The target was a bacterial ferritin-like domain-containing protein.

Target sequence: MPANSLNDLFRHGLGDIYDAEQQILAVLDQMETETADETIRNRVRKHRDETEQQIQNLERCFELLSAQAPRVQCAAIRGLRDEKRAFQQENPSEQALEVFNLDAANKTEHYEIASYRGLIDQARALGQDDIRRLLEQNLRQEEEMSRWIEEHQPQVLERMQGGTRPRR

Starting nanobody, numbered sequentially along the chain: EVQLVESGGGLVQPGGSLRLSCAASGFTFTFYRMAWFRQAPGKEREFVAESGYRRKAVYGASVVGRFTMSRDDSKNTVYLQMNSLRAEDTAVYYCAARDLFGGYDEYDYWGQGTLVTVSS

Computed backbone of the complex, before any changes:
Amino acid sequence: MPANSLNDLFRHGLGDIYDAEQQILAVLDQMETETADETIRNRVRKHRDETEQQIQNLERCFELLSAQAPRVQCAAIRGLRDEKRAFQQENPSEQALEVFNLDAANKTEHYEIASYRGLIDQARALGQDDIRRLLEQNLRQEEEMSRWIEEHQPQVLERMQGGTRPRR
Amino acid sequence: EVQLVESGGGLVQPGGSLRLSCAASGFTFTFYRMAWFRQAPGKEREFVAESGYRRKAVYGASVVGRFTMSRDDSKNTVYLQMNSLRAEDTAVYYCAARDLFGGYDEYDYWGQGTLVTVSS
């Protein structure tokens, strides 16, 4: 879809983040089954449920526009997934993978935060108040997840620095 | 080892309905978006519908409002309910699958197709 107007750009961006959230949902489903640490696993499960709600909110945005989601593939999230797969192929230690995964999750959250802030600004400029409020709900959840990751990152780094044997 | 097997094609009157099925095997179904395409004689393959895990289906302009795609992840199966059929809907209908992370024109697997004929 060519982006020749603000409305076209907005619809394209909604399609992009919509695709991104579905990619992220699949990663979170996998991550939940792969995470041994109960505290992290519980937060991943919560965020998976939040991501499902975010997908529903985005579908409501398309309903409010009387439009289908465009067939757009989010290259940024694909790139982050490919980056993780490449790192795993280097056979990292469990501690290194733990640090890498948490850092990659936070990169993902910051991509989403930036995307939602941009879309909220566009929604405001277009006078799309109901859509803006739905996007703000999604943004708030992504900000909370990013804060949680950043608060728990020191513990993961400490395990890598102080521990040579994984507990998982 | 991957198989996509369409069924449910046949002859139907204009204005009638038909339901197609596509059973998938050989890959993790929830990591794939499933799609329906169709090809009429002498024409290029046309996008009909696509649906993914926890994703609302999207439709080609020529069928929106008349066709409904659904997905049953527990049976690794997708369906295409075709209502208000027209002569222009006559085609071979193909099931296709693409990686969740792939682009919309990167379908990895295709079925053999099932013929739908809309004729009086």

Every structure and effect described here was predicted by computer, not measured.

## Step 1: R55P, Y59R, D99L, L100A

In the binder's CDR2, Arg55 paired with target Asp19 and Tyr59 lay against target Gln68. In CDR3, Asp99 grazed target Arg81 and Leu100 rested on target Gln22 and Gln23. The predicted grip of this variant loosened sharply. No reliable pose emerged, so the loss could not be traced to one mutation.

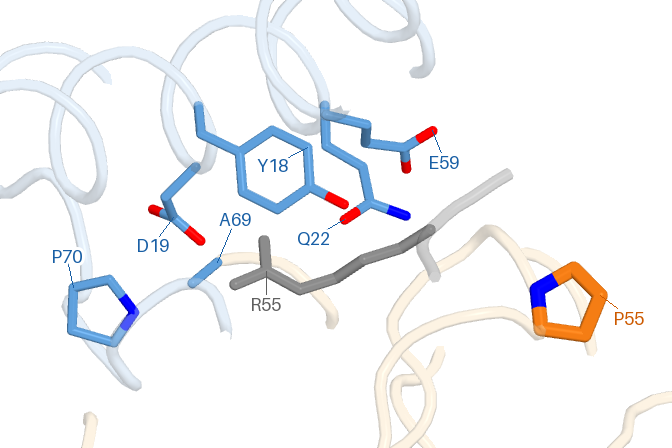
R55P, overlaid on the earlier pose, near target Tyr18, Asp19 and Gln22, with the old side chain gray, the new one orange and target residues blue. Here and below, any dashes link polar atoms that lie close in one sampled model; the discussion ignores those that don't recur across predictions.

## Step 2: R55I

Besides its salt bridge, binder Arg55 leaned on target Tyr18 and Gln22. Against the starting design, R55I was predicted to make a better binder, and it became the incumbent. Ile55 kept only the Gln22 contact. Binder Arg33 gained a hydrogen bond to that glutamine and Glu50 paired with target Arg71, though Glu106 lost target Arg78. The compact side chain may have let its neighbours settle.

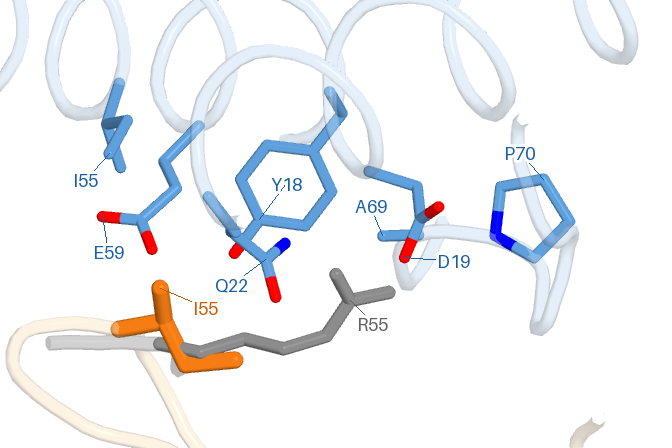
R55I near target Tyr18, Asp19 and Gln22.

## Step 3: R54H

Binder Arg54, in CDR2, touched target Leu25 and paired with Glu52, close to the like-charged Arg48. Upon R54H, the modelled complex formed about as readily, and the incumbent stayed. Histidine kept Leu25 and hydrogen-bonded to Glu52. Less repulsion perhaps offset the lost salt bridge.

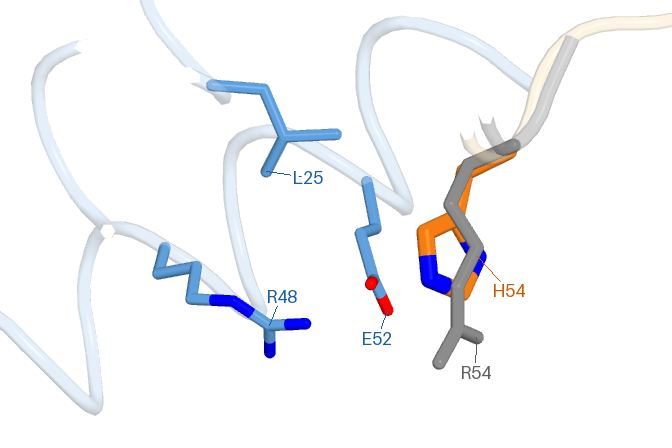
R54H among target Leu25, Arg48 and Glu52.

## Step 4: K56Y, A57K

Binder Lys56 held target Glu59 and Glu63, while Ala57 brushed target Gln68. Predicted binding moved in neither direction, and the pair was dropped. The pose shifted: Tyr56 lay on target Tyr18, Asp19 and Gln22, and Lys57 made a backbone hydrogen bond with Tyr18. These contacts apparently just replaced those lost, including the gains of step 2.

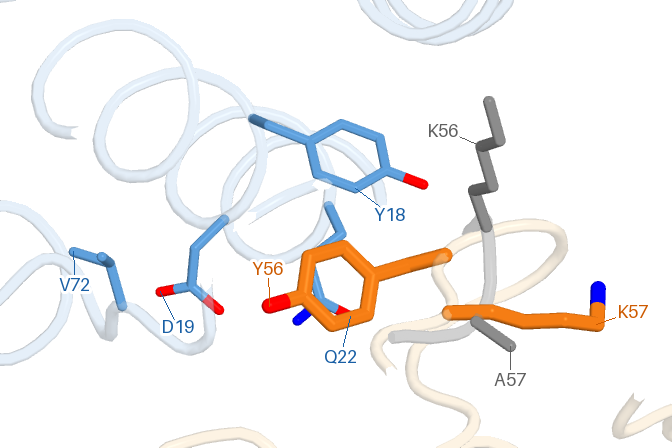
K56Y and A57K near target Tyr18, Asp19 and Gln22, with the old binder overlaid on the new pose.

## Step 5: R54K, I55R, K56F, L100V

Binder Arg54 paired with target Glu52, Lys56 held Glu59 and Glu63, and Ile55 and Leu100 both touched Gln22. The modelled grip neither tightened nor loosened, so nothing was kept. Lys54 turned to target Asp29, Arg55 paired with Glu59, Phe56 rested on that glutamate, and Val100 met Ala26. The charges seemed to have swapped partners without net benefit.

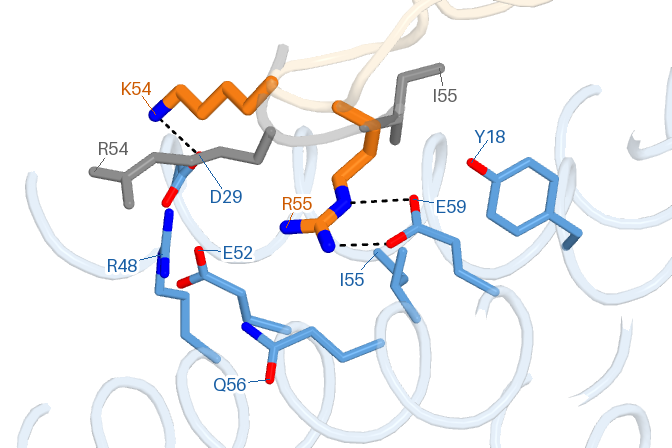
I55R and R54K near target Asp29, Glu52 and Glu59.

## Step 6: E50D

Glu50, in the binder's CDR2, formed a salt bridge with target Arg71. Against the incumbent, E50D was predicted to leave a poorer binder and was rejected. Aspartate scarcely reached Arg71, although binder Glu106 regained target Arg78. With the same charge but one carbon fewer, it was probably too short.

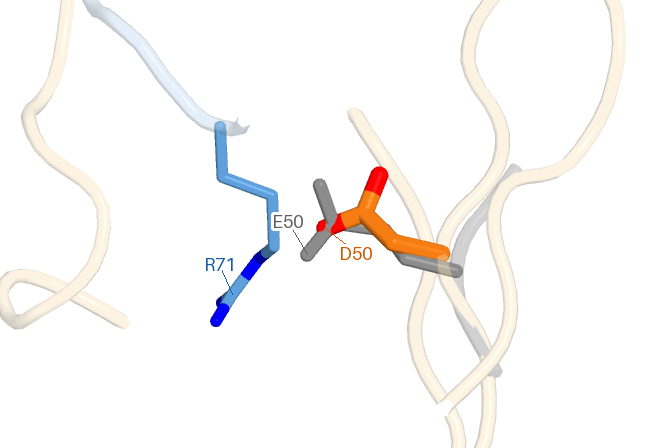
E50D beside target Arg71.

## Step 7: Y59F

Binder Tyr59 made a backbone hydrogen bond with target Gln68. Upon Y59F, the complex was expected to form about as readily, and tyrosine stayed. Phenylalanine kept the bond, suggesting the hydroxyl contributed little.

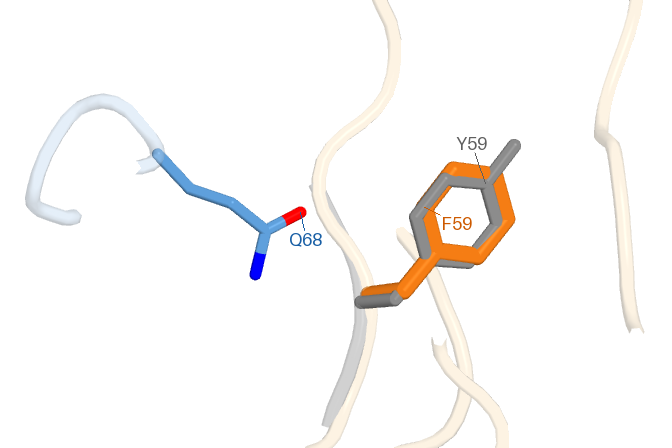
Y59F beside target Gln68.

## Step 8: A57I, F101R, Y104Q, Y107Q

Binder Ala57 skimmed target Gln68. In CDR3, Phe101 lay across target Gln23, Val27, Arg78 and Arg81, while Tyr104 and Tyr107 engaged Arg71. Predicted binding went steeply downward, and the set was discarded. No convincing pose remained. Since later variants tolerated losing both tyrosines, F101R was a plausible suspect, bringing positive charge to an arginine-rich patch.

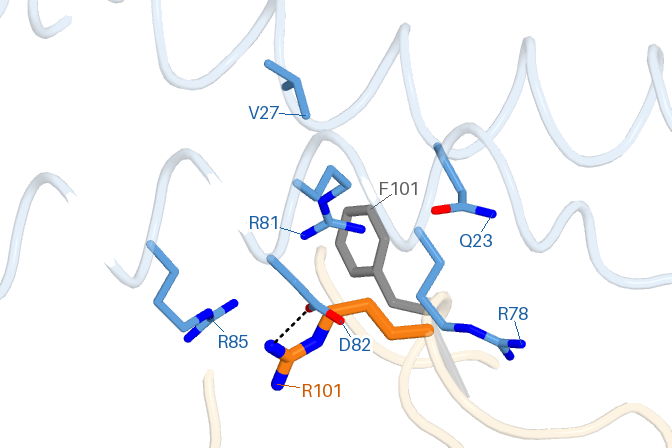
F101R near target Val27, Arg78 and Arg81.

## Step 9: T30R, L100V

Thr30, in the binder's CDR1, had no lasting target contact, while Leu100 sat on target Gln22 and Gln23. The predicted grip tightened greatly, making this the incumbent. Arg30 paired with target Asp29 despite nearby Arg48, and Val100 kept both glutamines. Binder Phe101 added target Ala26, and Glu106 recovered Arg78. The new salt bridge and a snugger CDR3 may both have helped, but neither mutation was tested alone.

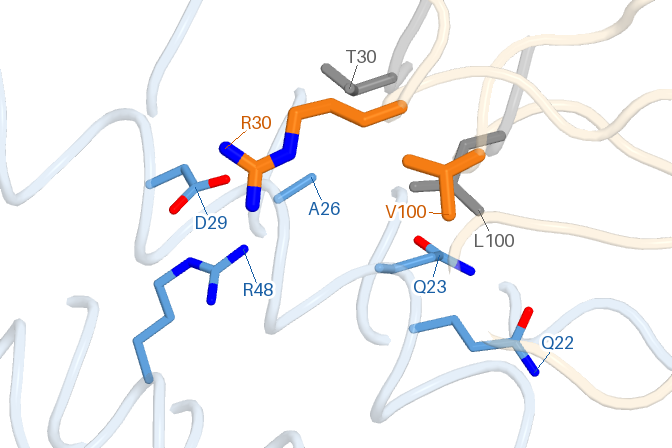
L100V and T30R near target Gln22, Gln23 and Asp29.

## Step 10: D99E

Binder Asp99 had no steady partner on the target. Against the incumbent, D99E was predicted to leave binding essentially unchanged and was not adopted. Glutamate reached target Arg81 and Arg85, but exposed salt bridges often barely repay the cost of shedding water, which may have applied here.

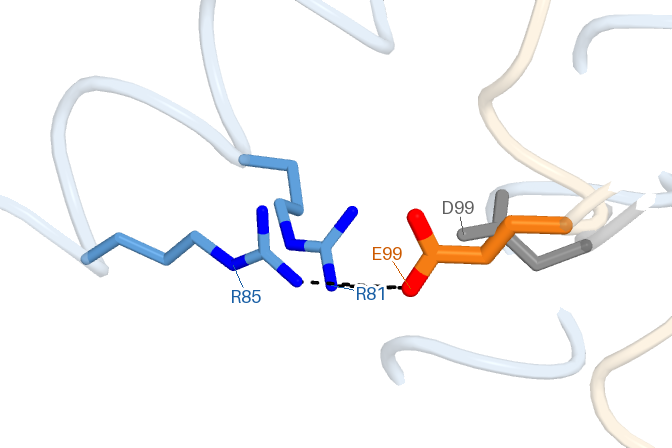
D99E beside target Arg81 and Arg85.

## Step 11: R33I, Y53E, V58I, Y59L

Binder Arg33 bonded to target Asp19 and Gln22, Tyr53 grazed Arg48 and Glu52, and Val58 and Tyr59 rested on Gln68. With these mutations, the modelled complex formed less readily, so the incumbent stood. Ile58 moved onto target Arg71 and Leu59 kept the backbone bond, but Glu53 found no partner and Ile33 lost both polar links. That last loss was a likely contributor.

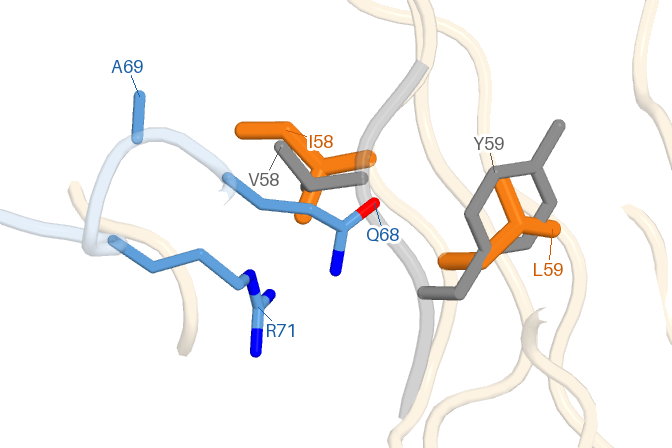
V58I and Y59L near target Gln68, Ala69 and Arg71.

## Step 12: R30D, V58N, Y104E, E106D

Binder Arg30 paired with target Asp29, and Glu106 with Arg78. Val58 touched target Gln68, and Tyr104 lay on Arg71. Computed binding fell a long way, and all four were discarded. Asn58 and Glu104 made hydrogen bonds at target Ala69 and Arg71, but both salt bridges vanished. Asp30 was probably repelled by target Asp29, and Asp106 was probably too short.

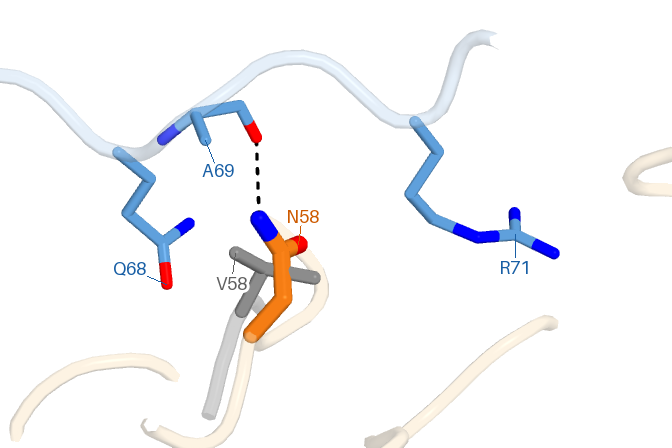
V58N near target Gln68, Ala69 and Arg71.

## Step 13: G102S, Y107F

Binder Gly102 brushed target Gln73 and Arg78, while Tyr107 hydrogen-bonded to Arg71. The predicted grip held about steady, and the incumbent remained. Ser102 added little and Phe107 lost the bond, though binder Tyr104 gained a backbone bond to Arg71. The hydroxyl at 107 therefore looked dispensable.

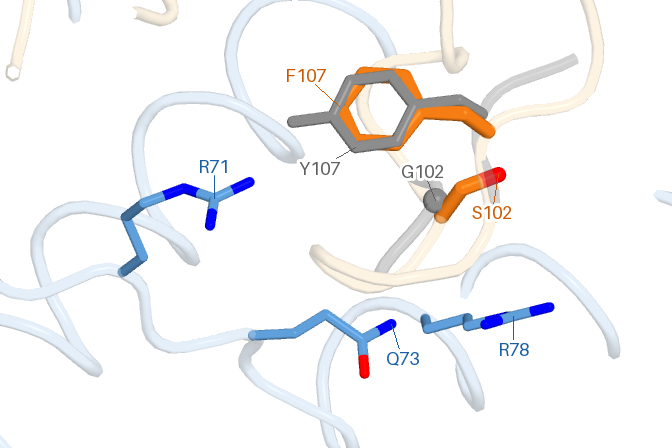
G102S and Y107F near target Arg71, Gln73 and Arg78.

## Step 14: V100H, F101W

Binder Val100 rested on target Gln22 and Gln23, and Phe101 on Gln23, Ala26, Val27 and Arg81. Against the incumbent, the pair was predicted to give a far poorer binder and was dropped. It yielded no trustworthy pose. Enlarging two adjacent side chains may have overfilled the space against the helix.

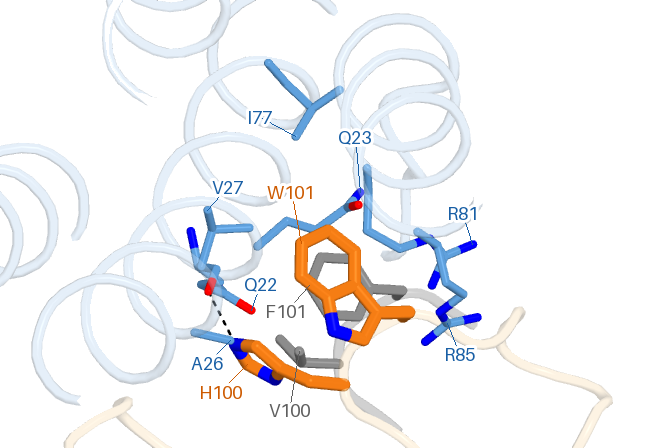
F101W and V100H near target Gln23, Ala26, Val27 and Arg81.

## Step 15: R33K, R54K, Y104P, Y107F

Binder Arg33 held target Asp19 and Gln22, Arg54 paired with Glu52, and Tyr104 and Tyr107 engaged Arg71. Upon these mutations, the modelled complex formed more readily, and all four were kept. Both lysines preserved their partners, while Phe107 only grazed Arg71. Pro104 nestled against target Arg71 and Val72, with a backbone bond to Arg71, and binder Phe101 gained one to target Arg78. Proline may have stiffened CDR3 usefully, though its effect was not isolated.

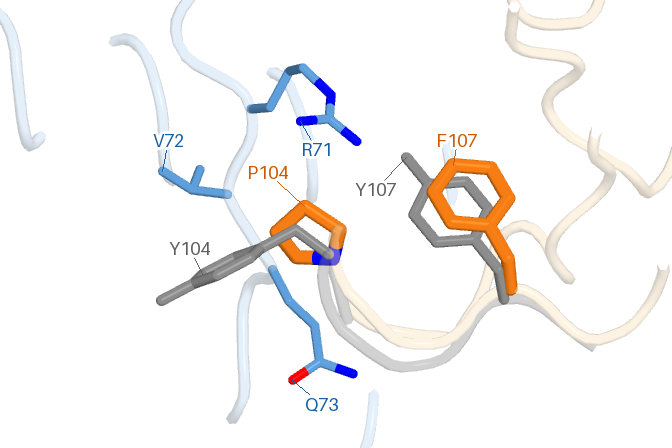
Y104P and Y107F near target Arg71, Val72 and Gln73.

## What the target wanted

The best design combined steps 2, 9 and 15, and was predicted to bind far better than the start.

Final sequence: EVQLVESGGGLVQPGGSLRLSCAASGFTFRFYKMAWFRQAPGKEREFVAESGYKIKAVYGASVVGRFTMSRDDSKNTVYLQMNSLRAEDTAVYYCAARDVFGGPDEFDYWGQGTLVTVSS

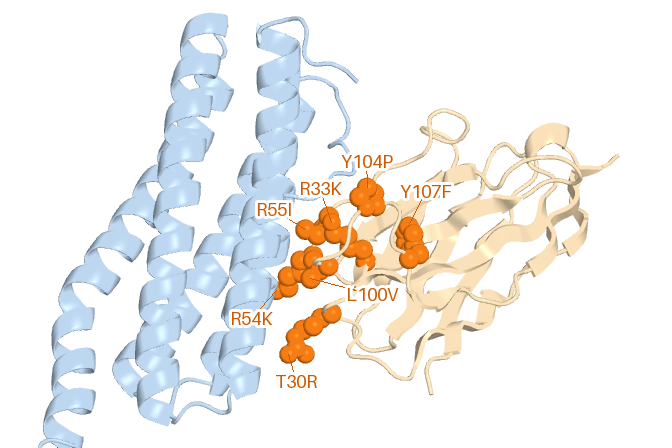
The final complex, with the target pale blue, the binder pale orange and side chains changed from the start as orange spheres.

The predictions favored positive residues at binder positions 30 and 33, facing target Asp29 and Asp19, and full-length glutamates at 50 and 106, reaching Arg71 and Arg78. They also favored compact hydrophobic side chains at 55 and 100 against target Gln22, with Phe101 across Gln23, Ala26 and Val27. Proline at 104 suited the target's loop at Arg71 and Val72. Lysines at 54 and 56 met target glutamates but appeared replaceable, as did the hydroxyls at 59 and 107.

The predictions argued against shortening Glu50. On the weaker evidence of combined mutations, they also disfavored shortening Glu106, reversing the charge at 30, removing it at 33, and placing bulkier or positive residues at 100 and 101.